# Residue replacements in a minibinder against a UPF0033 domain-containing protein

The target is a UPF0033 domain-containing protein from Candidatus Lokiarchaeota.

Target sequence: MSIENLLHYKNMVIRKIDIKGQLCPLTFVYTKLALEELNKDDLLEVELDFLPAIKNIPENCKRQGLAELVEVRELNKNRDIYELVLKKL

Starting binder sequence: MELKHLATVKFENGRSLDVKYYRNKKKRTVFIFDSDNPDGDFVEKEFSPNASEEELKKFIEDEAKKVDDDITKLDFKLN

Co-folded model of the target and the binder:
């Protein structure tokens, strides 16, 4: 295993944003602005409480080639709090 | 990261646009949202970080006129 491979595996950046209280289209706008600050393969964690954004954000990211959806996390179902994990393309 | 209010545009027919503003060291971005169609497409334009207020205001006015020529109010405030 080369030194380059070890450095690569440790170069991943994880950034977090909280967009609870936001509605579409601002949910996507904030996500896009955050992704623009990341490098390829970095992760963005997006905490939200507007349920339609769970599908809207990944769909728009795919359409614009911004990111892939890696995971949807249910943080508090009773309060509609979810977290999306997106990988920057 | 925070979008700031930049302008409200109102038309004679009761429609309105909500204009928001984002900036960082590399750019200034103007977003124009249709208050009467929040699920629809929005306008987004990037400007130089040195773009003047007049340049931003002219863009907003030009985009608003594509919606309707009968603008009754355009409150512009860049902080």
């Amino acid at each position: 295993m080369s030194i380059e491979n070890l450095l690569h595996y440790k170069n991943m950046v994880i950034r977090k944003i909280d967009i609870k209280g936001q509605l579409c289209p601002l949910t996507f706008v904030y996500t896009k602005l955050a992704l623009e600050e990341l490098n390829k393969d970095d992760l963005l964690e997006v905490e939200l409480d507007f349920l339609p954004a769970i599908k809207n954000i990944p769909e728009n990211c795919k359409r614009q080639g911004l990111a892939e959806l890696v995971e949807v996390r249910e943080l508090n179902k009773n309060r509609d709090i979810y977290e999306l994990v997106l990988k920057k393309l | 990261m925070e979008l700031k209010h930049l302008a409200t545009v109102k038309f004679e027919n009761g429609r309105s646009l909500d204009v928001k503003y984002y900036r960082n060291k590399k750019k200034r971005t103007v977003f124009i949202f249709d208050s009467d169609n929040p699920d629809g497409d929005f306008v987004e334009k990037e400007f130089s970080p040195n773009a003047s207020e007049e340049e931003l205001k002219k863009f907003i006015e030009d985009e608003a006129k594509k919606v309707d020529d009968d603008i009754t109010k355009l409150d512009f405030k860049l902080n």

All structures and binding effects described here are model predictions, and experiments might give different results.

## 1. Phe31Arg

The starting binder is the first template, the best design so far, on which replacements are made and judged. Phe31Arg changes a residue in the binder's third strand that rests on target Val29 and Leu33. The replacement is predicted to be harmful and is dropped. Arg31 makes no lasting contact, and the binder sits differently on the target. A charged side chain is probably a poor partner for these two aliphatic helix residues.

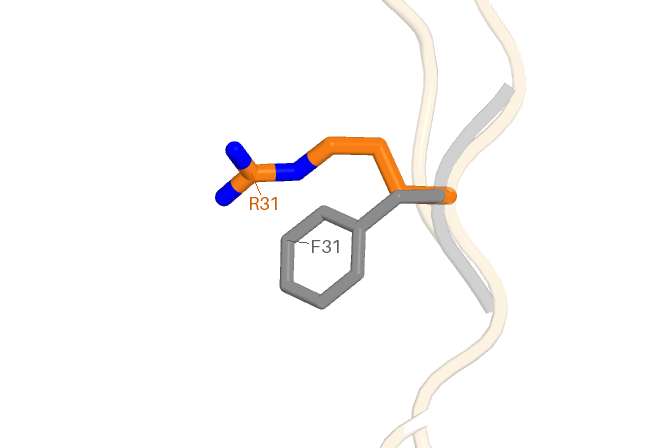
Phe31Arg, with the old binder laid onto the new pose, the old side chain gray and the new one orange; target residues, blue in close-ups, are too distant to be drawn. Dashes in these pictures mark polar contacts in a single prediction; the text goes by what most predictions agree on, which may be fewer bonds.

## 2. Lys27Leu/Phe31Tyr/Phe33Met

All three replacements lie in strand 3. In the template, Lys27 forms a salt bridge with target Glu36, Phe31 covers target Val29 and Leu33, and Phe33 meets target Pro25, Leu26 and Val29. This design is inferior by the score, so the template stands. Leu27 has no steady partner, Tyr31 keeps only target Val29, and Met33 keeps target Pro25 and Leu26. The missing salt bridge is a plausible cause, although the three effects cannot be separated.

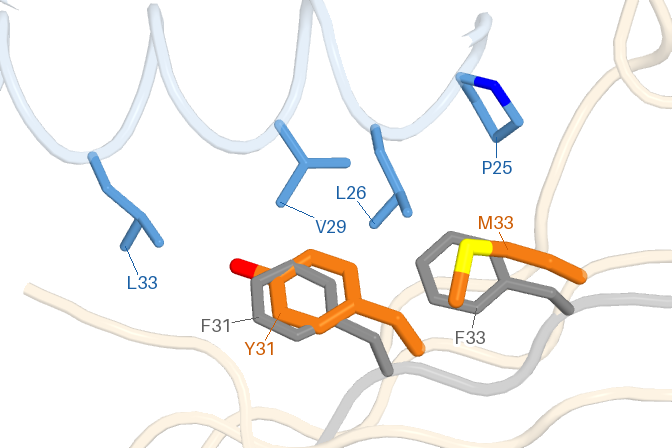
Phe33Met and Phe31Tyr, with target Pro25, Leu26, Val29 and Leu33.

## 3. Phe33Tyr/Ile60Val/Lys73Ser

Binder Phe33 lies against target Pro25, Leu26 and Val29, whereas Ile60 in the binder's helix and Lys73 in strand 5 make no regular target contact. The combination is predicted to be helpful and becomes the template. Tyr33 keeps an aromatic ring on target Pro25 and Leu26 but no longer reaches Val29. The contacts do not explain the gain, which could come from any of the three replacements.

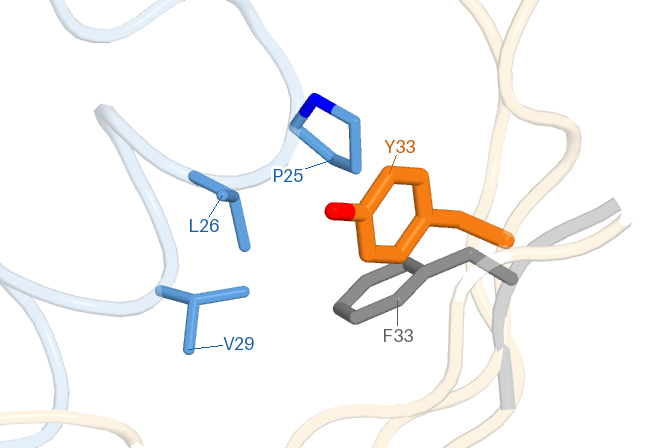
Phe33Tyr, with target Pro25, Leu26 and Val29.

## 4. Thr29Lys

Thr29, in strand 3 of the binder, has no steady contact with the target. With lysine in its place, the design is superior by the score and is carried forward. Lys29 forms a salt bridge with target Glu36, and binder Glu46 no longer lies close to that carboxylate. Binder Asn24 also gains a hydrogen bond to target Glu37. The benefit probably reflects a better balance of charge around this acidic part of the target helix.

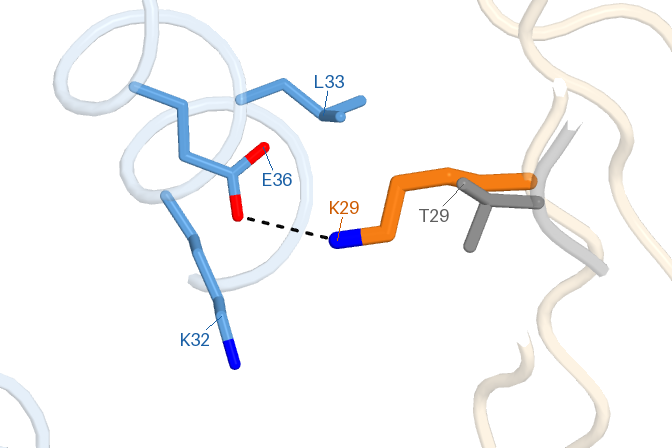
Thr29Lys, with target Lys32, Leu33 and Glu36.

## 5. Lys29Glu

This replacement reverses the charge of binder Lys29, which pairs with target Glu36. It is predicted to be harmful, and lysine stays. Glu29 places a negative charge beside target Glu36, and binder Glu46 is again close by. Exchanging an attraction for a cluster of like charges is the likely cost.

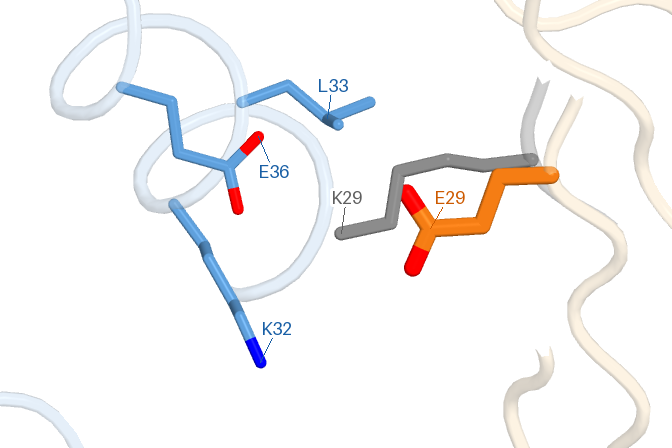
Lys29Glu, with target Lys32, Leu33 and Glu36.

## 6. Leu3Met/Lys20Arg/Glu44Leu

Leu3, in the binder's N-terminal loop, touches target Val29, Tyr30 and Leu33 and makes a backbone hydrogen bond to Tyr30. Lys20 in strand 2 leans on target Leu26, and Glu44 in strand 4 forms a salt bridge with target Lys32. By the score, the design is far inferior, and it is discarded. The binder cannot be placed with confidence, so its new contacts are unknown. Leucine cannot supply the charge that paired with target Lys32, which may be part of the reason.

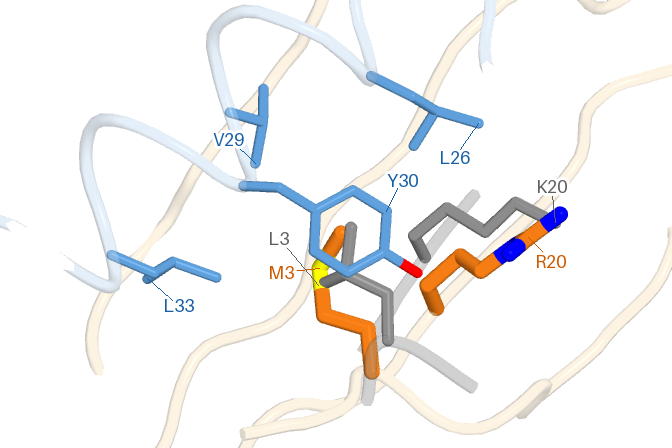
Leu3Met and Lys20Arg, with target Leu26, Val29, Tyr30 and Leu33.

## 7. Lys29Asn/Phe31Tyr/Asp41Gln

In the template, Lys29 pairs with target Glu36, Phe31 sits on target Val29 and Leu33, and the loop residue Asp41 grazes target Pro25. Together the replacements are predicted to be harmless, but they bring no gain and are not kept. Asn29 only brushes target Leu33, Tyr31 retains target Val29, and Gln41 still grazes target Pro25. The hydrogen bond from binder Asn24 to target Glu37 disappears. The contacts do not show why these losses are tolerated, although asparagine, unlike glutamate, adds no repulsion near target Glu36.

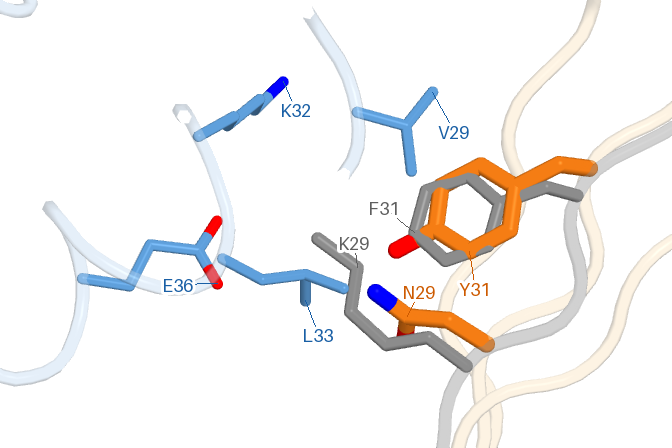
Phe31Tyr and Lys29Asn, with target Val29, Lys32, Leu33 and Glu36.

## 8. Phe11Tyr/Lys27Tyr/Lys45Gly

Of these binder residues, only Lys27 engages the target, through its salt bridge with Glu36; Phe11 lies in strand 1 and Lys45 in strand 4. The design is superior by the score and becomes the template. Tyr27 lies against target Leu33 and hydrogen bonds to Glu36. Binder Tyr11 and Gly45 make no steady contact, and Asn24 loses its bond to target Glu37. Tyrosine may suit this site because its ring covers a hydrophobic residue while its hydroxyl can reach a carboxylate, though the other replacements may also contribute.

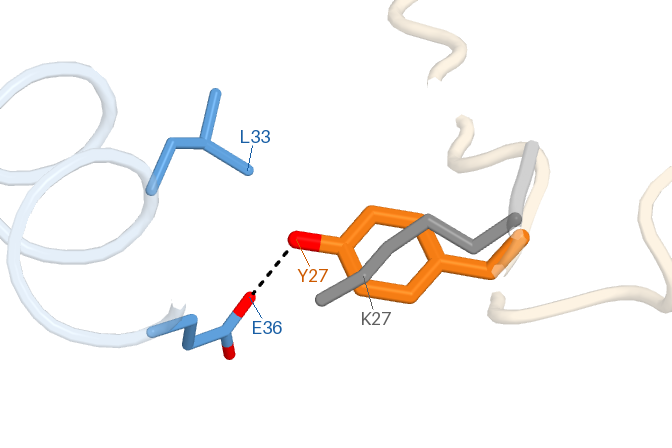
Lys27Tyr, with target Leu33 and Glu36.

## 9. Pro38Tyr/Phe42Trp/Glu44Asp

Among the binder's loop residues, Pro38 lightly touches target Cys24 and Pro25, and Phe42 rests on target Pro25, Phe28 and Val29. Binder Glu44 pairs with target Lys32 while lying near Glu36. The set is predicted to be very harmful and is rejected. Tyr38 contacts target Cys24 and Trp42 keeps the phenylalanine's partners, but Asp44 loses hold of the target. Aspartate, one methylene shorter, may fall short of target Lys32; the added bulk in the loop could also matter.

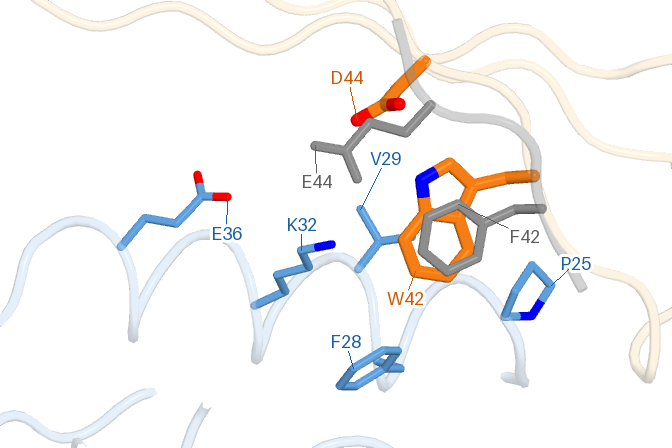
Phe42Trp and Glu44Asp, with target Pro25, Phe28, Val29, Lys32 and Glu36.

## 10. Met1Trp/Lys29Asn/Tyr33Val

At the binder's N terminus, Met1 nestles against target Tyr30, Leu33 and Ala34. Binder Lys29 pairs with target Glu36, and Tyr33 covers target Pro25 and Leu26. The result is far inferior by the score, leaving the template unchanged. No reliable binding arrangement emerges. Because Lys29Asn is tolerated in design 7, the other replacements are the likelier causes: tryptophan may be too bulky for the methionine's site, and valine too short to stand in for a ring.

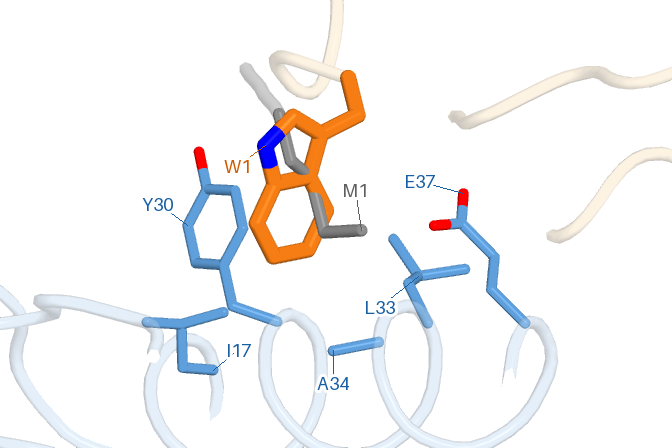
Met1Trp, with target Ile17, Tyr30, Leu33, Ala34 and Glu37.

## 11. Tyr27His

Binder Tyr27 touches target Leu33 and hydrogen bonds to Glu36. Histidine here is predicted to be harmful, so tyrosine remains. His27 maintains neither interaction, probably because its smaller side chain lacks the reach. As a single replacement, this supports a contribution from Tyr27 itself.

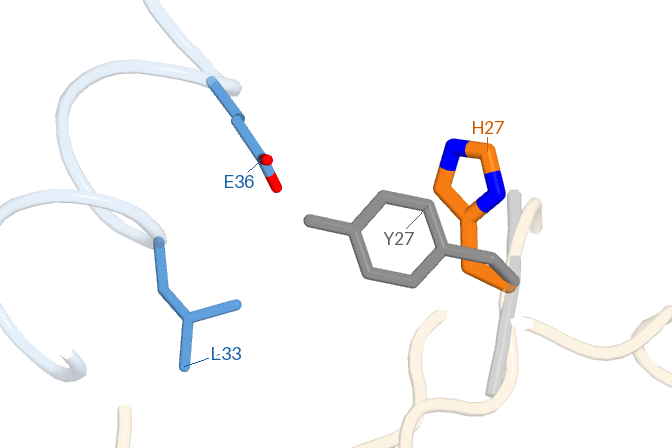
Tyr27His, with target Leu33 and Glu36.

## 12. Lys66Arg

Lys66 lies in the binder's helix and has no lasting target contact. The arginine design is about level with the template by the score and is not adopted. Arg66 likewise finds no target partner, and a replacement that preserves charge away from the interface would be expected to matter little.

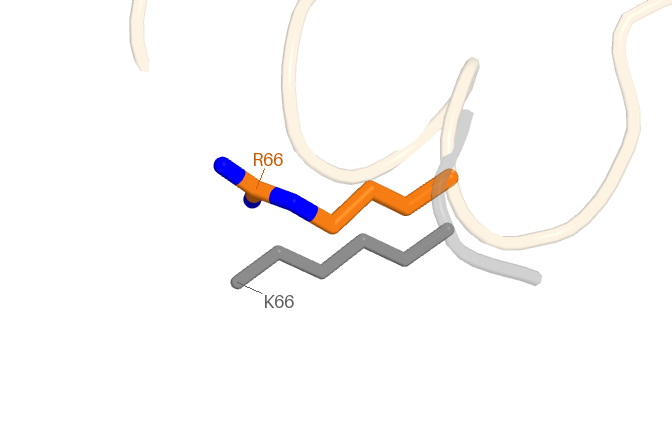
Lys66Arg, with no target residue near enough to be drawn.

## 13. Tyr22Arg/Tyr27Phe/Lys29Arg

Binder Tyr22, in strand 2, and Tyr27 both touch target Leu33, and they hydrogen bond to target Glu37 and Glu36, respectively. Binder Lys29 also pairs with target Glu36. These replacements are predicted to be strongly harmful, and none is kept. Arg22 retains target Leu33 and forms a salt bridge with Glu37, but Phe27 makes no steady contact. Arg29 pairs with target Glu36 while approaching the positive Lys32, and binder Met1 loses target Tyr30. The missing hydroxyl at binder position 27, the repulsion and the lost packing may together outweigh the added salt bridge.

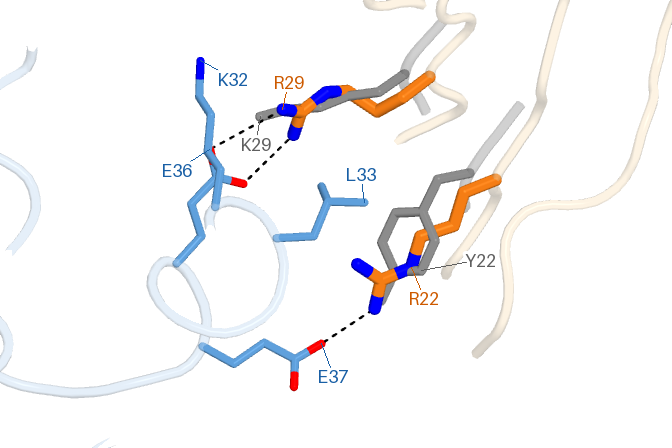
Tyr22Arg and Lys29Arg, with target Lys32, Leu33, Glu36 and Glu37.

## 14. Leu3Met/Tyr33Asp/Pro38Leu

In the template, Leu3 contacts target Val29, Tyr30 and Leu33, Tyr33 covers target Pro25 and Leu26, and Pro38 skims target Cys24 and Pro25. The design is markedly inferior by the score and is set aside. Met3 preserves the leucine's contacts, including the backbone hydrogen bond, and adds target Leu26. Asp33 touches only target Pro25, and Leu38 has no stable partner. Putting a short, charged side chain where a ring covered nonpolar surface is a likely cause, though it is not tested alone.

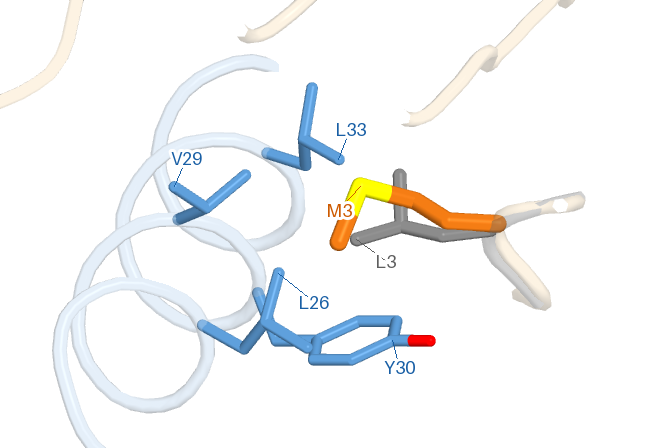
Leu3Met, with target Leu26, Val29, Tyr30 and Leu33.

## 15. Leu3Ala/Phe31Asn/Pro38Leu

Binder Leu3 and Phe31 share target Val29 and Leu33, with Leu3 also engaging target Tyr30. Binder Pro38 makes glancing contact with target Cys24 and Pro25. Replacing all three is predicted to be very harmful, and the template is retained. The binder's position is too uncertain for contacts to be assigned. Alanine and asparagine both remove hydrophobic bulk, which probably leaves the middle of the target helix poorly covered.

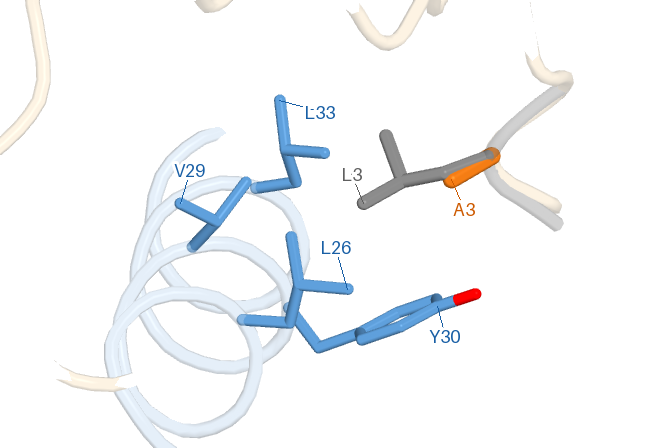
Leu3Ala, with the variant laid onto the earlier design's pose, beside target Leu26, Val29, Tyr30 and Leu33.

## 16. Tyr22Trp/Phe42Asp/Glu44Val

Binder Tyr22 meets target Leu33 and Glu37, Phe42 sits on target Pro25, Phe28 and Val29, and Glu44 pairs with target Lys32. By the score this design is far inferior, and it is not carried forward. It yields no trustworthy placement on the target. Aspartate brings charge to a nonpolar patch, valine cannot form a salt bridge, and tryptophan lacks the tyrosine hydroxyl, so any of them could contribute.

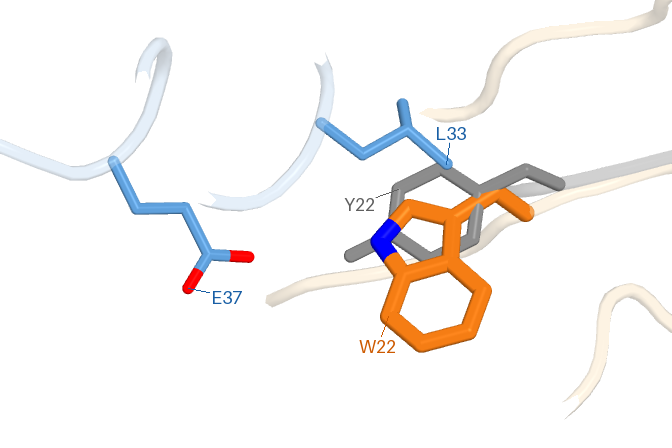
Tyr22Trp, with target Leu33 and Glu37.

## Final design and target preferences

The best design overall is design 8, which carries Phe11Tyr/Lys27Tyr/Thr29Lys/Phe33Tyr/Lys45Gly/Ile60Val/Lys73Ser. It is far superior to the starting binder by the score, and its interface is predicted with confidence.

Final binder sequence: MELKHLATVKYENGRSLDVKYYRNKKYRKVFIYDSDNPDGDFVEGEFSPNASEEELKKFVEDEAKKVDDDITSLDFKLN

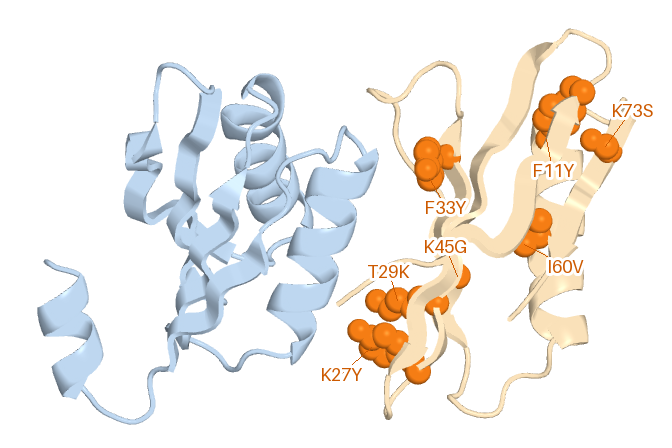
The final complex, with the target pale blue, the binder pale orange and side chains that differ from the start as orange spheres.

The predictions favor a binder that covers the nonpolar face of the target helix with sizeable hydrophobic side chains. Binder Met1 and Leu3 provide aliphatic packing around target Tyr30 and Leu33, and Phe31 lays a ring over target Val29 and Leu33. The rings of binder Tyr33 and Phe42 cover the region around target Pro25, with Lys20 resting on target Leu26. Of these positions, only 31 is tested alone.

Along the charged part of the helix, the predictions favor complementary side chains with enough reach: binder Tyr22 and Tyr27, which join target Leu33 to Glu37 and Glu36, Lys29 facing target Glu36, and Glu44 facing target Lys32. Neutral asparagine at binder position 29 is tolerated in one combination. Single replacements argue against arginine at binder position 31, an acid at 29 and histidine at 27. With less certainty about individual causes, the combined replacements argue against small or charged residues at the hydrophobic sites, removing the Tyr27 hydroxyl, and shortening or neutralizing Glu44.